Designing an antibody against a pyridoxamine 5'-phosphate oxidase family protein

The target is a pyridoxamine 5'-phosphate oxidase family protein from Micrococcaceae, possibly a single domain: MMNETQPARLDGARHVSEELSPERCWELLRSEETGRVGFVHHGRVMILPVHYLVRDHAIYFRTAPSGFIGEPSARLQTSFQVDHTWPDRSEGWSVLVSGPSSHVLEEETIKELWGKVMPEPWAGGERTLFIRIQADLISGRHVHLS

The starting antibody Fv, with heavy (HC) and light (LC) chains each numbered sequentially: VH: EVQLQESGAELMKPGASVKISCKATGYTFTDNDLEWIKQRPGHSLEWIGEIDPQFNEGYYNEKVKGKVTFTADASSNTAYMQLSSLTSEDSAVYYCARFDDGFEYWGQGTTLTVSS VL: DIELTQSPATLSVTPGDSVSLSCRASQSVVIILHWYQQKSHESPRLLIKYAKFRASGIPSRFSGSGSGTDFTLSINSVETEDFGVYFCQQLDAEPFTFGGGTKLDIK

Modelled complex:
Amino acid sequence: MMNETQPARLDGARHVSEELSPERCWELLRSEETGRVGFVHHGRVMILPVHYLVRDHAIYFRTAPSGFIGEPSARLQTSFQVDHTWPDRSEGWSVLVSGPSSHVLEEETIKELWGKVMPEPWAGGERTLFIRIQADLISGRHVHLS
Amino acid sequence: EVQLQESGAELMKPGASVKISCKATGYTFTDNDLEWIKQRPGHSLEWIGEIDPQFNEGYYNEKVKGKVTFTADASSNTAYMQLSSLTSEDSAVYYCARFDDGFEYWGQGTTLTVSS
Amino acid sequence: DIELTQSPATLSVTPGDSVSLSCRASQSVVIILHWYQQKSHESPRLLIKYAKFRASGIPSRFSGSGSGTDFTLSINSVETEDFGVYFCQQLDAEPFTFGGGTKLDIK
Repeated sequence: MMNETQPARLDGARHVSEELSPERCWELLRSEETGRVGFVHHGRVMILPVHYLVRDHAIYFRTAPSGFIGEPSARLQTSFQVDHTWPDRSEGWSVLVSGPSSHVLEEETIKELWGKVMPEPWAGGERTLFIRIQADLISGRHVHLS
Repeated sequence: EVQLQESGAELMKPGASVKISCKATGYTFTDNDLEWIKQRPGHSLEWIGEIDPQFNEGYYNEKVKGKVTFTADASSNTAYMQLSSLTSEDSAVYYCARFDDGFEYWGQGTTLTVSS
Repeated sequence: DIELTQSPATLSVTPGDSVSLSCRASQSVVIILHWYQQKSHESPRLLIKYAKFRASGIPSRFSGSGSGTDFTLSINSVETEDFGVYFCQQLDAEPFTFGGGTKLDIK
């Protein structure tokens, strides 16, 4: 999608906004380690920062015991977002993942994830399970000056 | 050192109302839901509901609809459960517990006795 | 509501025996099943979370297993401090529910 209007710009410089391919979105997600999980709890939209890993086109993270995202629901629809903006604001990107979340049950997967989600979740408390978000949708945008 | 301190035992007459408190220390009060659990003598544990202290909103087991009201006071780090129209069936120990992976931290229990 | 059925209701054993306590759910709770111990005149104590993970400070003689609808708490070599009532709890769906309990008595 093109953005052709930049009223605050001088010298004809303007931001160009481009859709990212799914492959590029996954590459960008693998290059970061913190993101934001959005979900609904008791009718309210909740947003929590998490440390995450990308594996097999899914997002994995540990959550706080009271984080509500870990509530025992079979498959909770969630959103997950990461972004980056360079300090001079000349360039940036964002990626959004949407899909169901669930507890990670596979013992082999739990062992593989253990110790890799660092640092510990900011909410405190001991956590014994991981959450997986399966990506039903992934989209991203890249913005830069041309 | 999370601690939940409940109010003391209550002896009440049928038809009255009572308010049981649960004071939380050792963590940020609004970070966790608090759960309320009833245990009649010789019976199992019964989940009554929970309070979201961030929004002062209660969520109730359908079995206690109309009997119980939850509130939370963030300025005093205290949650409250009010029981109305007391009957002998309300005689029990009432616990508060903090929602975690399971219920790791429990209050000491408040014994309520309803007798004529 | 998800009903949890515990068996046996009472289990009489001698210290040193190994025991297994059963909890069956009326529908799958996946692994969102916790175990508590309650001694006389005390608040419940969390033993096992998510079917198999011991809570902090719980001795290794306690272990849990199961998924779906059938769950087991095992105590290897019961000690005198272990006598009391054991409850399972599901947190998969509200209303949260507890089993009826298994009383572990000294023989």

All structures and binding outcomes here are computer predictions, not measurements.

What happens when the starting template receives HC F55G, HC Y59F, HC D100E and LC I32M? In CDR-H2, HC Phe55 packs against target Arg44 and HC Tyr59 against His42 (residues without a chain label are the target's). HC Asp100 grazes Ser66, while LC Ile32 rests on Pro72 and His103.

Prediction: The mutant is far less likely to bind, by the model, and the template stays. No reliable pose emerges. Losing the HC Phe55 ring may matter, but the four mutations cannot be separated.

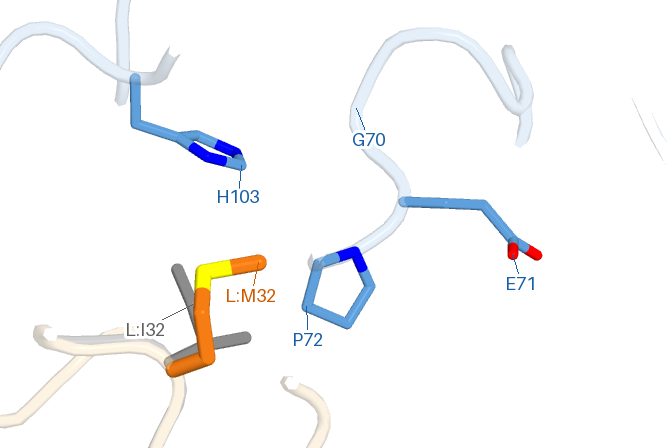
LC I32M near Pro72 and His103, with the old side chain gray, the new one orange and target residues blue. Dashes in these pictures mark polar contacts in a single prediction; the discussion ignores those that don't recur across predictions.

What does HC F55D do alone, replacing the ring that lies against Arg44 with a carboxylate?

Prediction: Computed binding drops steeply, so HC Phe55 remains. The model cannot place this mutant with confidence. Although aspartate could pair with arginine, this strand residue seems to suit a broad aromatic surface better.

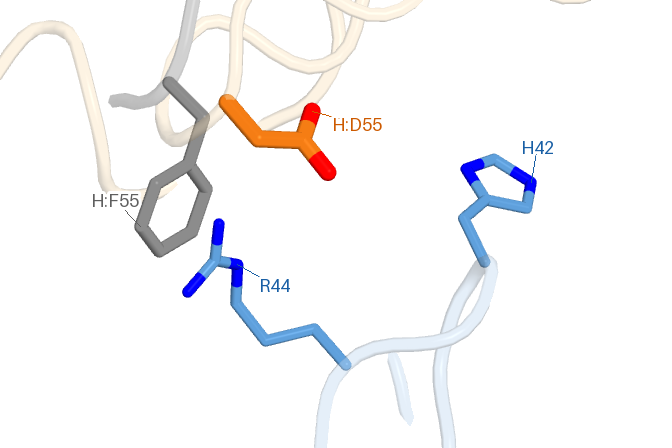
HC F55D with target His42 and Arg44.

How does HC D33N fare? HC Asp33, in CDR-H1, sits close to the similarly charged Glu71.

Prediction: It ranks lower and is dropped. Removing a like charge might be expected to help, but there is no dependable pose to explain why it does not.

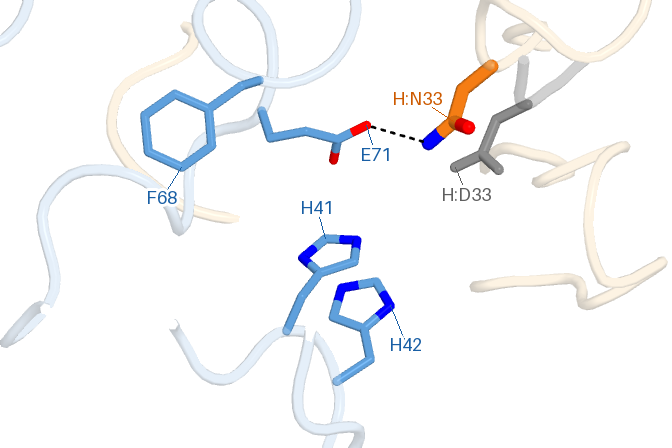
HC D33N with target His41, Phe68 and Glu71.

What follows from LC I32F, which puts a ring where the CDR-L1 isoleucine touches Pro72 and His103?

Prediction: The modelled interaction gets stronger, and this mutant becomes the template. LC Phe32 packs on helical Arg75, plausibly because a flat ring suits arginine's flat, charged end. The pose also shifts: HC Asp31 forms a backbone hydrogen bond with Gly67 and HC Asp52 meets Phe68, while LC Val30 leaves Leu105.

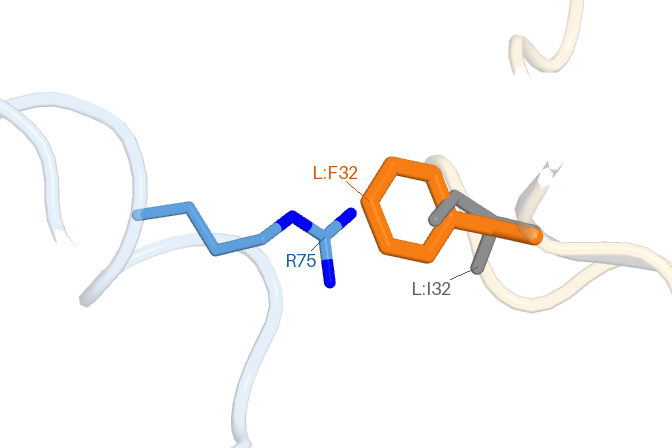
LC I32F with target Arg75.

What about HC D33Y with HC D101E? HC Asp33 now hydrogen-bonds to His41 and packs on Phe68, still near Glu71. HC Asp101, in CDR-H3, packs against and hydrogen-bonds to His103 and Thr128, near the acidic Glu126.

Prediction: The pair is predicted to impair binding severely, and neither mutation is kept. No trustworthy pose is found. Both side chains grow, so crowding at either site is possible.

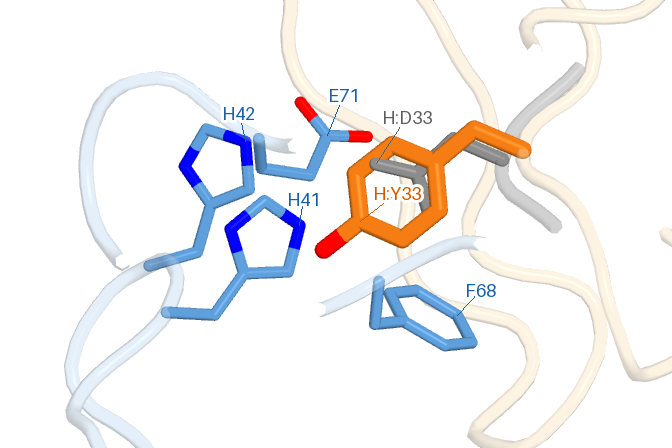
HC D33Y with target His41, Phe68 and Glu71.

How do HC D52T and LC F32Y perform together? HC Asp52 lies against Phe68, and LC Phe32 against Arg75.

Prediction: Computed binding goes up, and both enter the template. HC Thr52 packs on His41 and Phe68, LC Tyr32 packs on and hydrogen-bonds to Arg75 and His103, and HC Phe55 reaches Met46. An uncharged residue may suit Phe68 better, and the new hydroxyl may anchor the ring, but neither mutation can claim the gain alone.

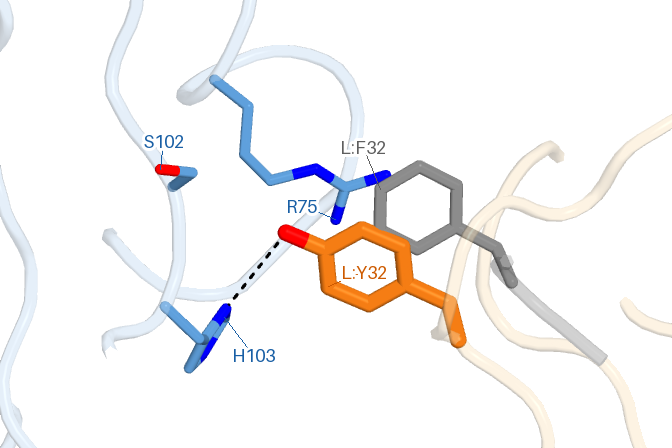
LC F32Y with target Arg75, Ser102 and His103.

What is the effect of HC D33S with LC Y32F? HC Asp33 contacts His41 and Phe68, while LC Tyr32 bridges Arg75 and His103.

Prediction: The modelled interaction weakens, leaving the template unchanged. HC Ser33 hydrogen-bonds to His41 and Glu71 but loses Phe68, and LC Phe32 retains only its packing on Arg75. The result fits a useful role for the tyrosine hydroxyl, though the serine could also be responsible.

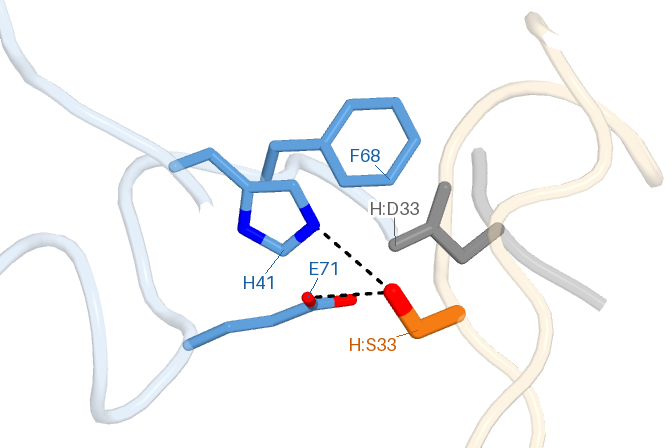
HC D33S with target His41, Phe68 and Glu71.

Where does a mutant with HC E104K and LC Y50H rank? HC Glu104 only brushes Arg127. LC Tyr50, in CDR-L2, hydrogen-bonds to His103 and packs on His103, Leu105 and Leu129.

Prediction: It ranks about level with the template, which is retained. HC Lys104 forms a salt bridge with Glu126, while LC His50 gives up the hydrogen bond and Leu129. These changes may cancel, or each may matter little.

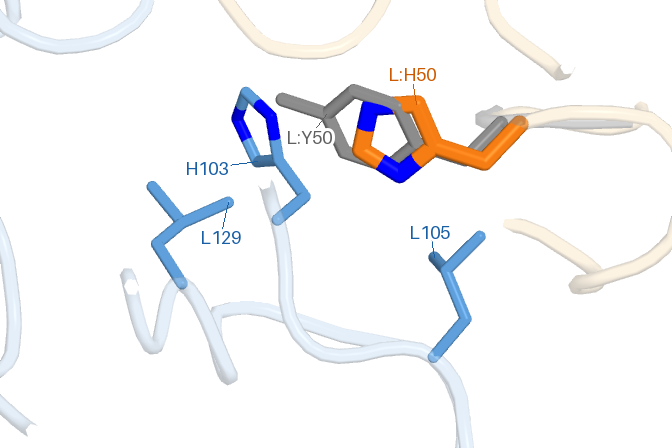
LC Y50H with target His103, Leu105 and Leu129.

What does HC D33Y do by itself, replacing the aspartate that hydrogen-bonds to His41 and touches Phe68?

Prediction: Computed binding hardly moves, and the mutation is not adopted. HC Tyr33 packs on His41, Phe68 and Glu71, while HC Thr52 loses His41 and Phe68, so the ring may simply take over its neighbor's job. This tolerance casts suspicion on HC D101E in the earlier pair, although the template has since changed.

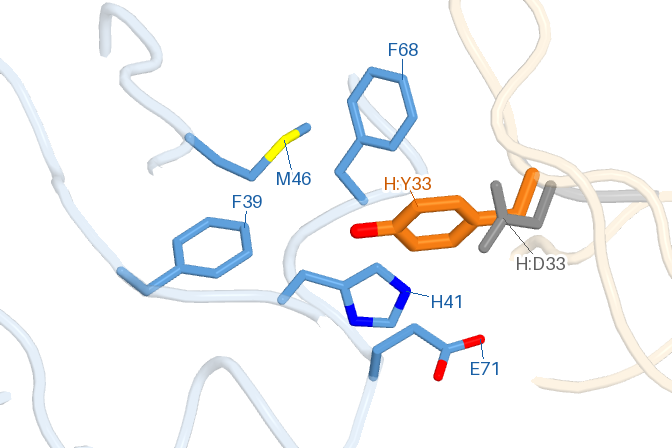
HC D33Y with target His41, Met46, Phe68 and Glu71.

What comes of combining HC D33L with LC Y50W, LC K52L and LC R54M? HC Asp33 engages His41 and Phe68, and LC Tyr50 covers His103, Leu105 and Leu129. LC Lys52 has no stable contact, and LC Arg54 skims Gly125.

Prediction: This mutant ranks far lower and is discarded. The pose moves, leaving HC Leu33 on His41 alone and LC Trp50 on Leu129 alone, and breaking the backbone bond to Gly67. LC Leu52 and LC Met54 make little or no contact. Tryptophan's bulk or the lost polar groups could be the cause.

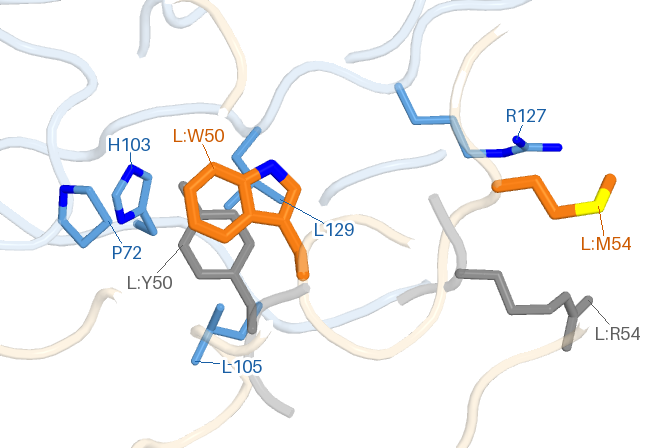
LC Y50W and LC R54M with target His103, Leu105, Arg127 and Leu129.

How does the model treat HC Q54V with HC D101Q? HC Gln54 lightly touches Met46 and Phe68, and in this template HC Asp101 only grazes His103 and the stretch from Arg127 to Leu129.

Prediction: The mutant is about as likely to bind, by the model, so the template stands. HC Val54 stays marginal, while HC Gln101 hydrogen-bonds to Thr63 and Thr128. These extra bonds may merely replace bonds to water.

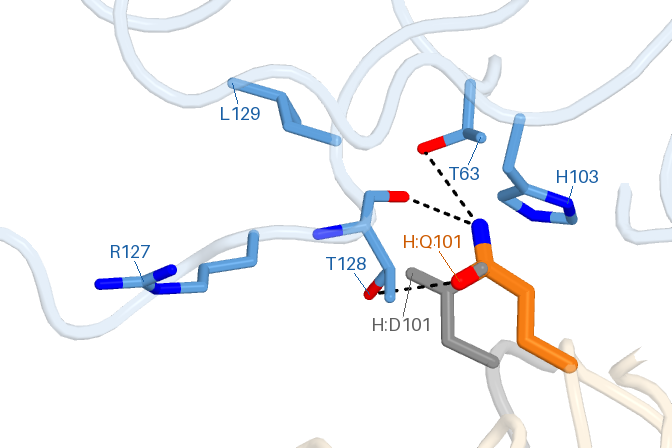
HC D101Q with target Thr63, His103 and Thr128.

What results from HC F55W, HC E57D, LC Y50L and LC S56T? HC Phe55 packs on Arg44 and Met46, and HC Glu57 forms a salt bridge with Arg44. LC Tyr50 contacts His103, Leu105 and Leu129, while LC Ser56 has no regular partner.

Prediction: The set is predicted to improve binding and becomes the template. HC Trp55 spans His41, Arg44 and Met46, and HC Asp57 preserves the salt bridge. LC Leu50 packs on His103 and Leu129, LC Thr56 brushes Glu126, and HC Asp101 gains hydrogen bonds to Thr63 and His103. Wider aromatic coverage of the strand residues is a plausible reason, though no mutant isolates it.

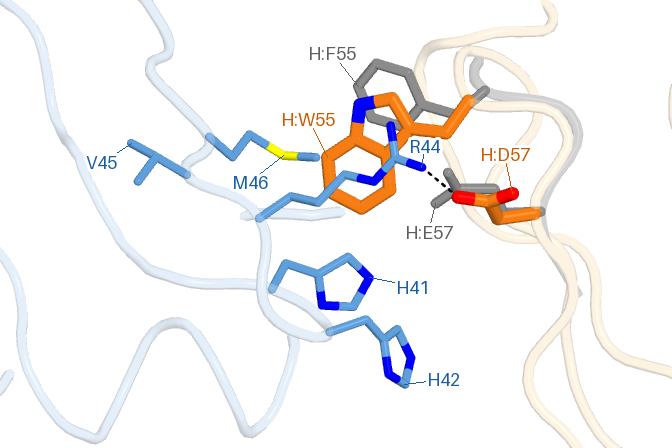
HC F55W and HC E57D with target His41, Arg44 and Met46.

What does HC T30S do, trimming a methyl group from a CDR-H1 residue that just reaches Phe68?

Prediction: The ranking is essentially unchanged, and HC Thr30 stays. Serine makes the same glancing contact, suggesting that this position contributes little.

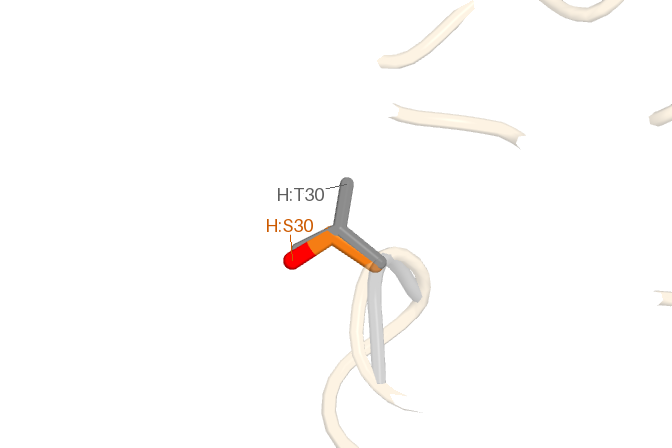
HC T30S, with no target residue near enough to draw.

How do LC Y32L and LC D92Y fare? LC Tyr32 packs on Arg75 and His103 and hydrogen-bonds to the latter. LC Asp92, in CDR-L3, holds Arg75 through a salt bridge and a backbone hydrogen bond.

Prediction: Computed binding goes down sharply, and the template is kept. In a shifted pose, LC Leu32 packs on Pro72 and Leu105, LC Tyr92 packs on Pro72 and Ser73, and the Gly67 bond disappears. Removing both partners of Arg75 probably releases an anchor.

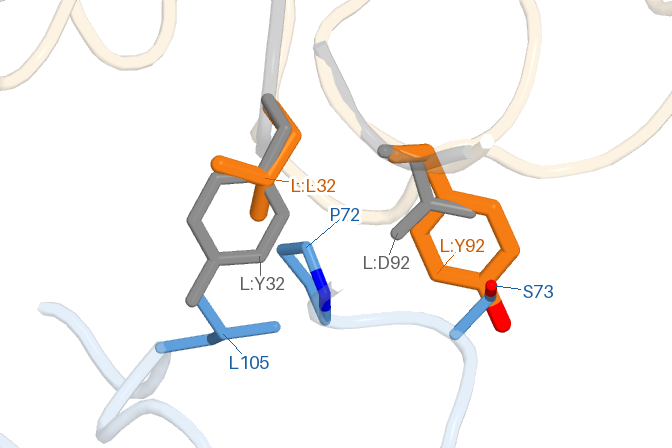
LC Y32L and LC D92Y with target Pro72, Ser73 and Leu105.

What is the effect of LC I31S, which makes a hydrophobic neighbor of Leu105 small and polar?

Prediction: The modelled interaction is about as strong, and the mutation is not carried forward. LC Ser31 still touches Leu105, and LC Leu50 now reaches it too, perhaps covering for the lost bulk.

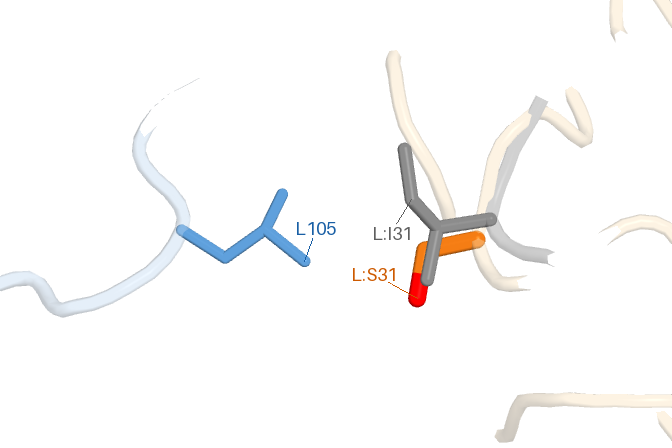
LC I31S with target Leu105.

What do HC D33Y and HC D101E do on the current template? HC Asp33 still contacts His41 and Phe68. HC Asp101 hydrogen-bonds to Thr63 and His103 and packs on Thr63 and Leu129.

Prediction: The mutant ranks lower and is set aside. HC Tyr33 packs on His41, Phe68 and Glu71, while HC Trp55 loses His41 and HC Thr52 loses Phe68. HC Glu101 keeps both hydrogen bonds but leaves Leu129. Since HC D33Y alone is neutral on an earlier template, the glutamate or the combination is suspect. Length alone is an unlikely explanation, given the neutral mutant containing HC Gln101.

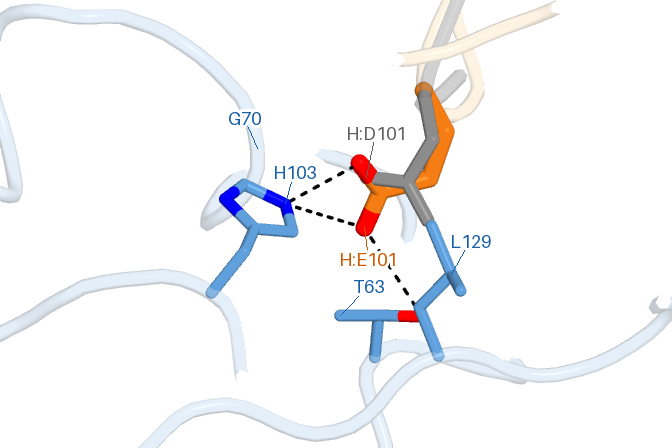
HC D101E with target Thr63, His103 and Leu129.

The best design overall carries HC D52T, F55W and E57D with LC I32Y, Y50L and S56T. It ranks far above the start and has a confidently predicted interface: VH: EVQLQESGAELMKPGASVKISCKATGYTFTDNDLEWIKQRPGHSLEWIGEITPQWNDGYYNEKVKGKVTFTADASSNTAYMQLSSLTSEDSAVYYCARFDDGFEYWGQGTTLTVSS VL: DIELTQSPATLSVTPGDSVSLSCRASQSVVIYLHWYQQKSHESPRLLIKLAKFRATGIPSRFSGSGSGTDFTLSINSVETEDFGVYFCQQLDAEPFTFGGGTKLDIK

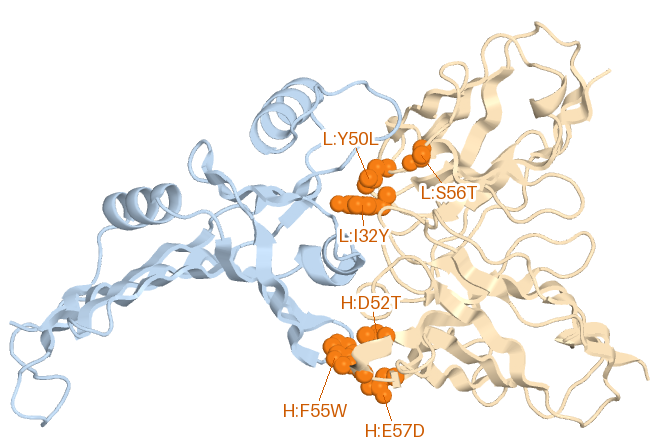
The final complex, with the target pale blue, the binder pale orange and side chains that differ from the start as orange spheres.

The predictions favor aromatic rings at two sites. HC position 55 suits a large ring across His41, Arg44 and Met46, beside an acid at HC 57 that pairs with Arg44. LC position 32 suits a ring against Arg75, with tyrosine also bonding to His103 and LC Asp92 supplying a salt bridge to Arg75.

Between these sites, the best model places the backbone of HC Asp31 on Gly67, HC Asp33 on His41, a small uncharged HC Thr52 on Phe68, and HC Asp101 on Thr63 and His103. LC Leu50 and LC Phe53 cover the hydrophobic patch around Leu129. HC 30 and LC 31 tolerate serine.

The predictions argue against losing the ring at HC 55, removing both partners of Arg75, or placing asparagine at HC 33. Less certainly, they disfavor glutamate at HC 101 and tryptophan at LC 50, both tested only alongside other mutations. Several binder acids remain near Glu71, yet no mutant that removes the one at HC 33 improves computed binding.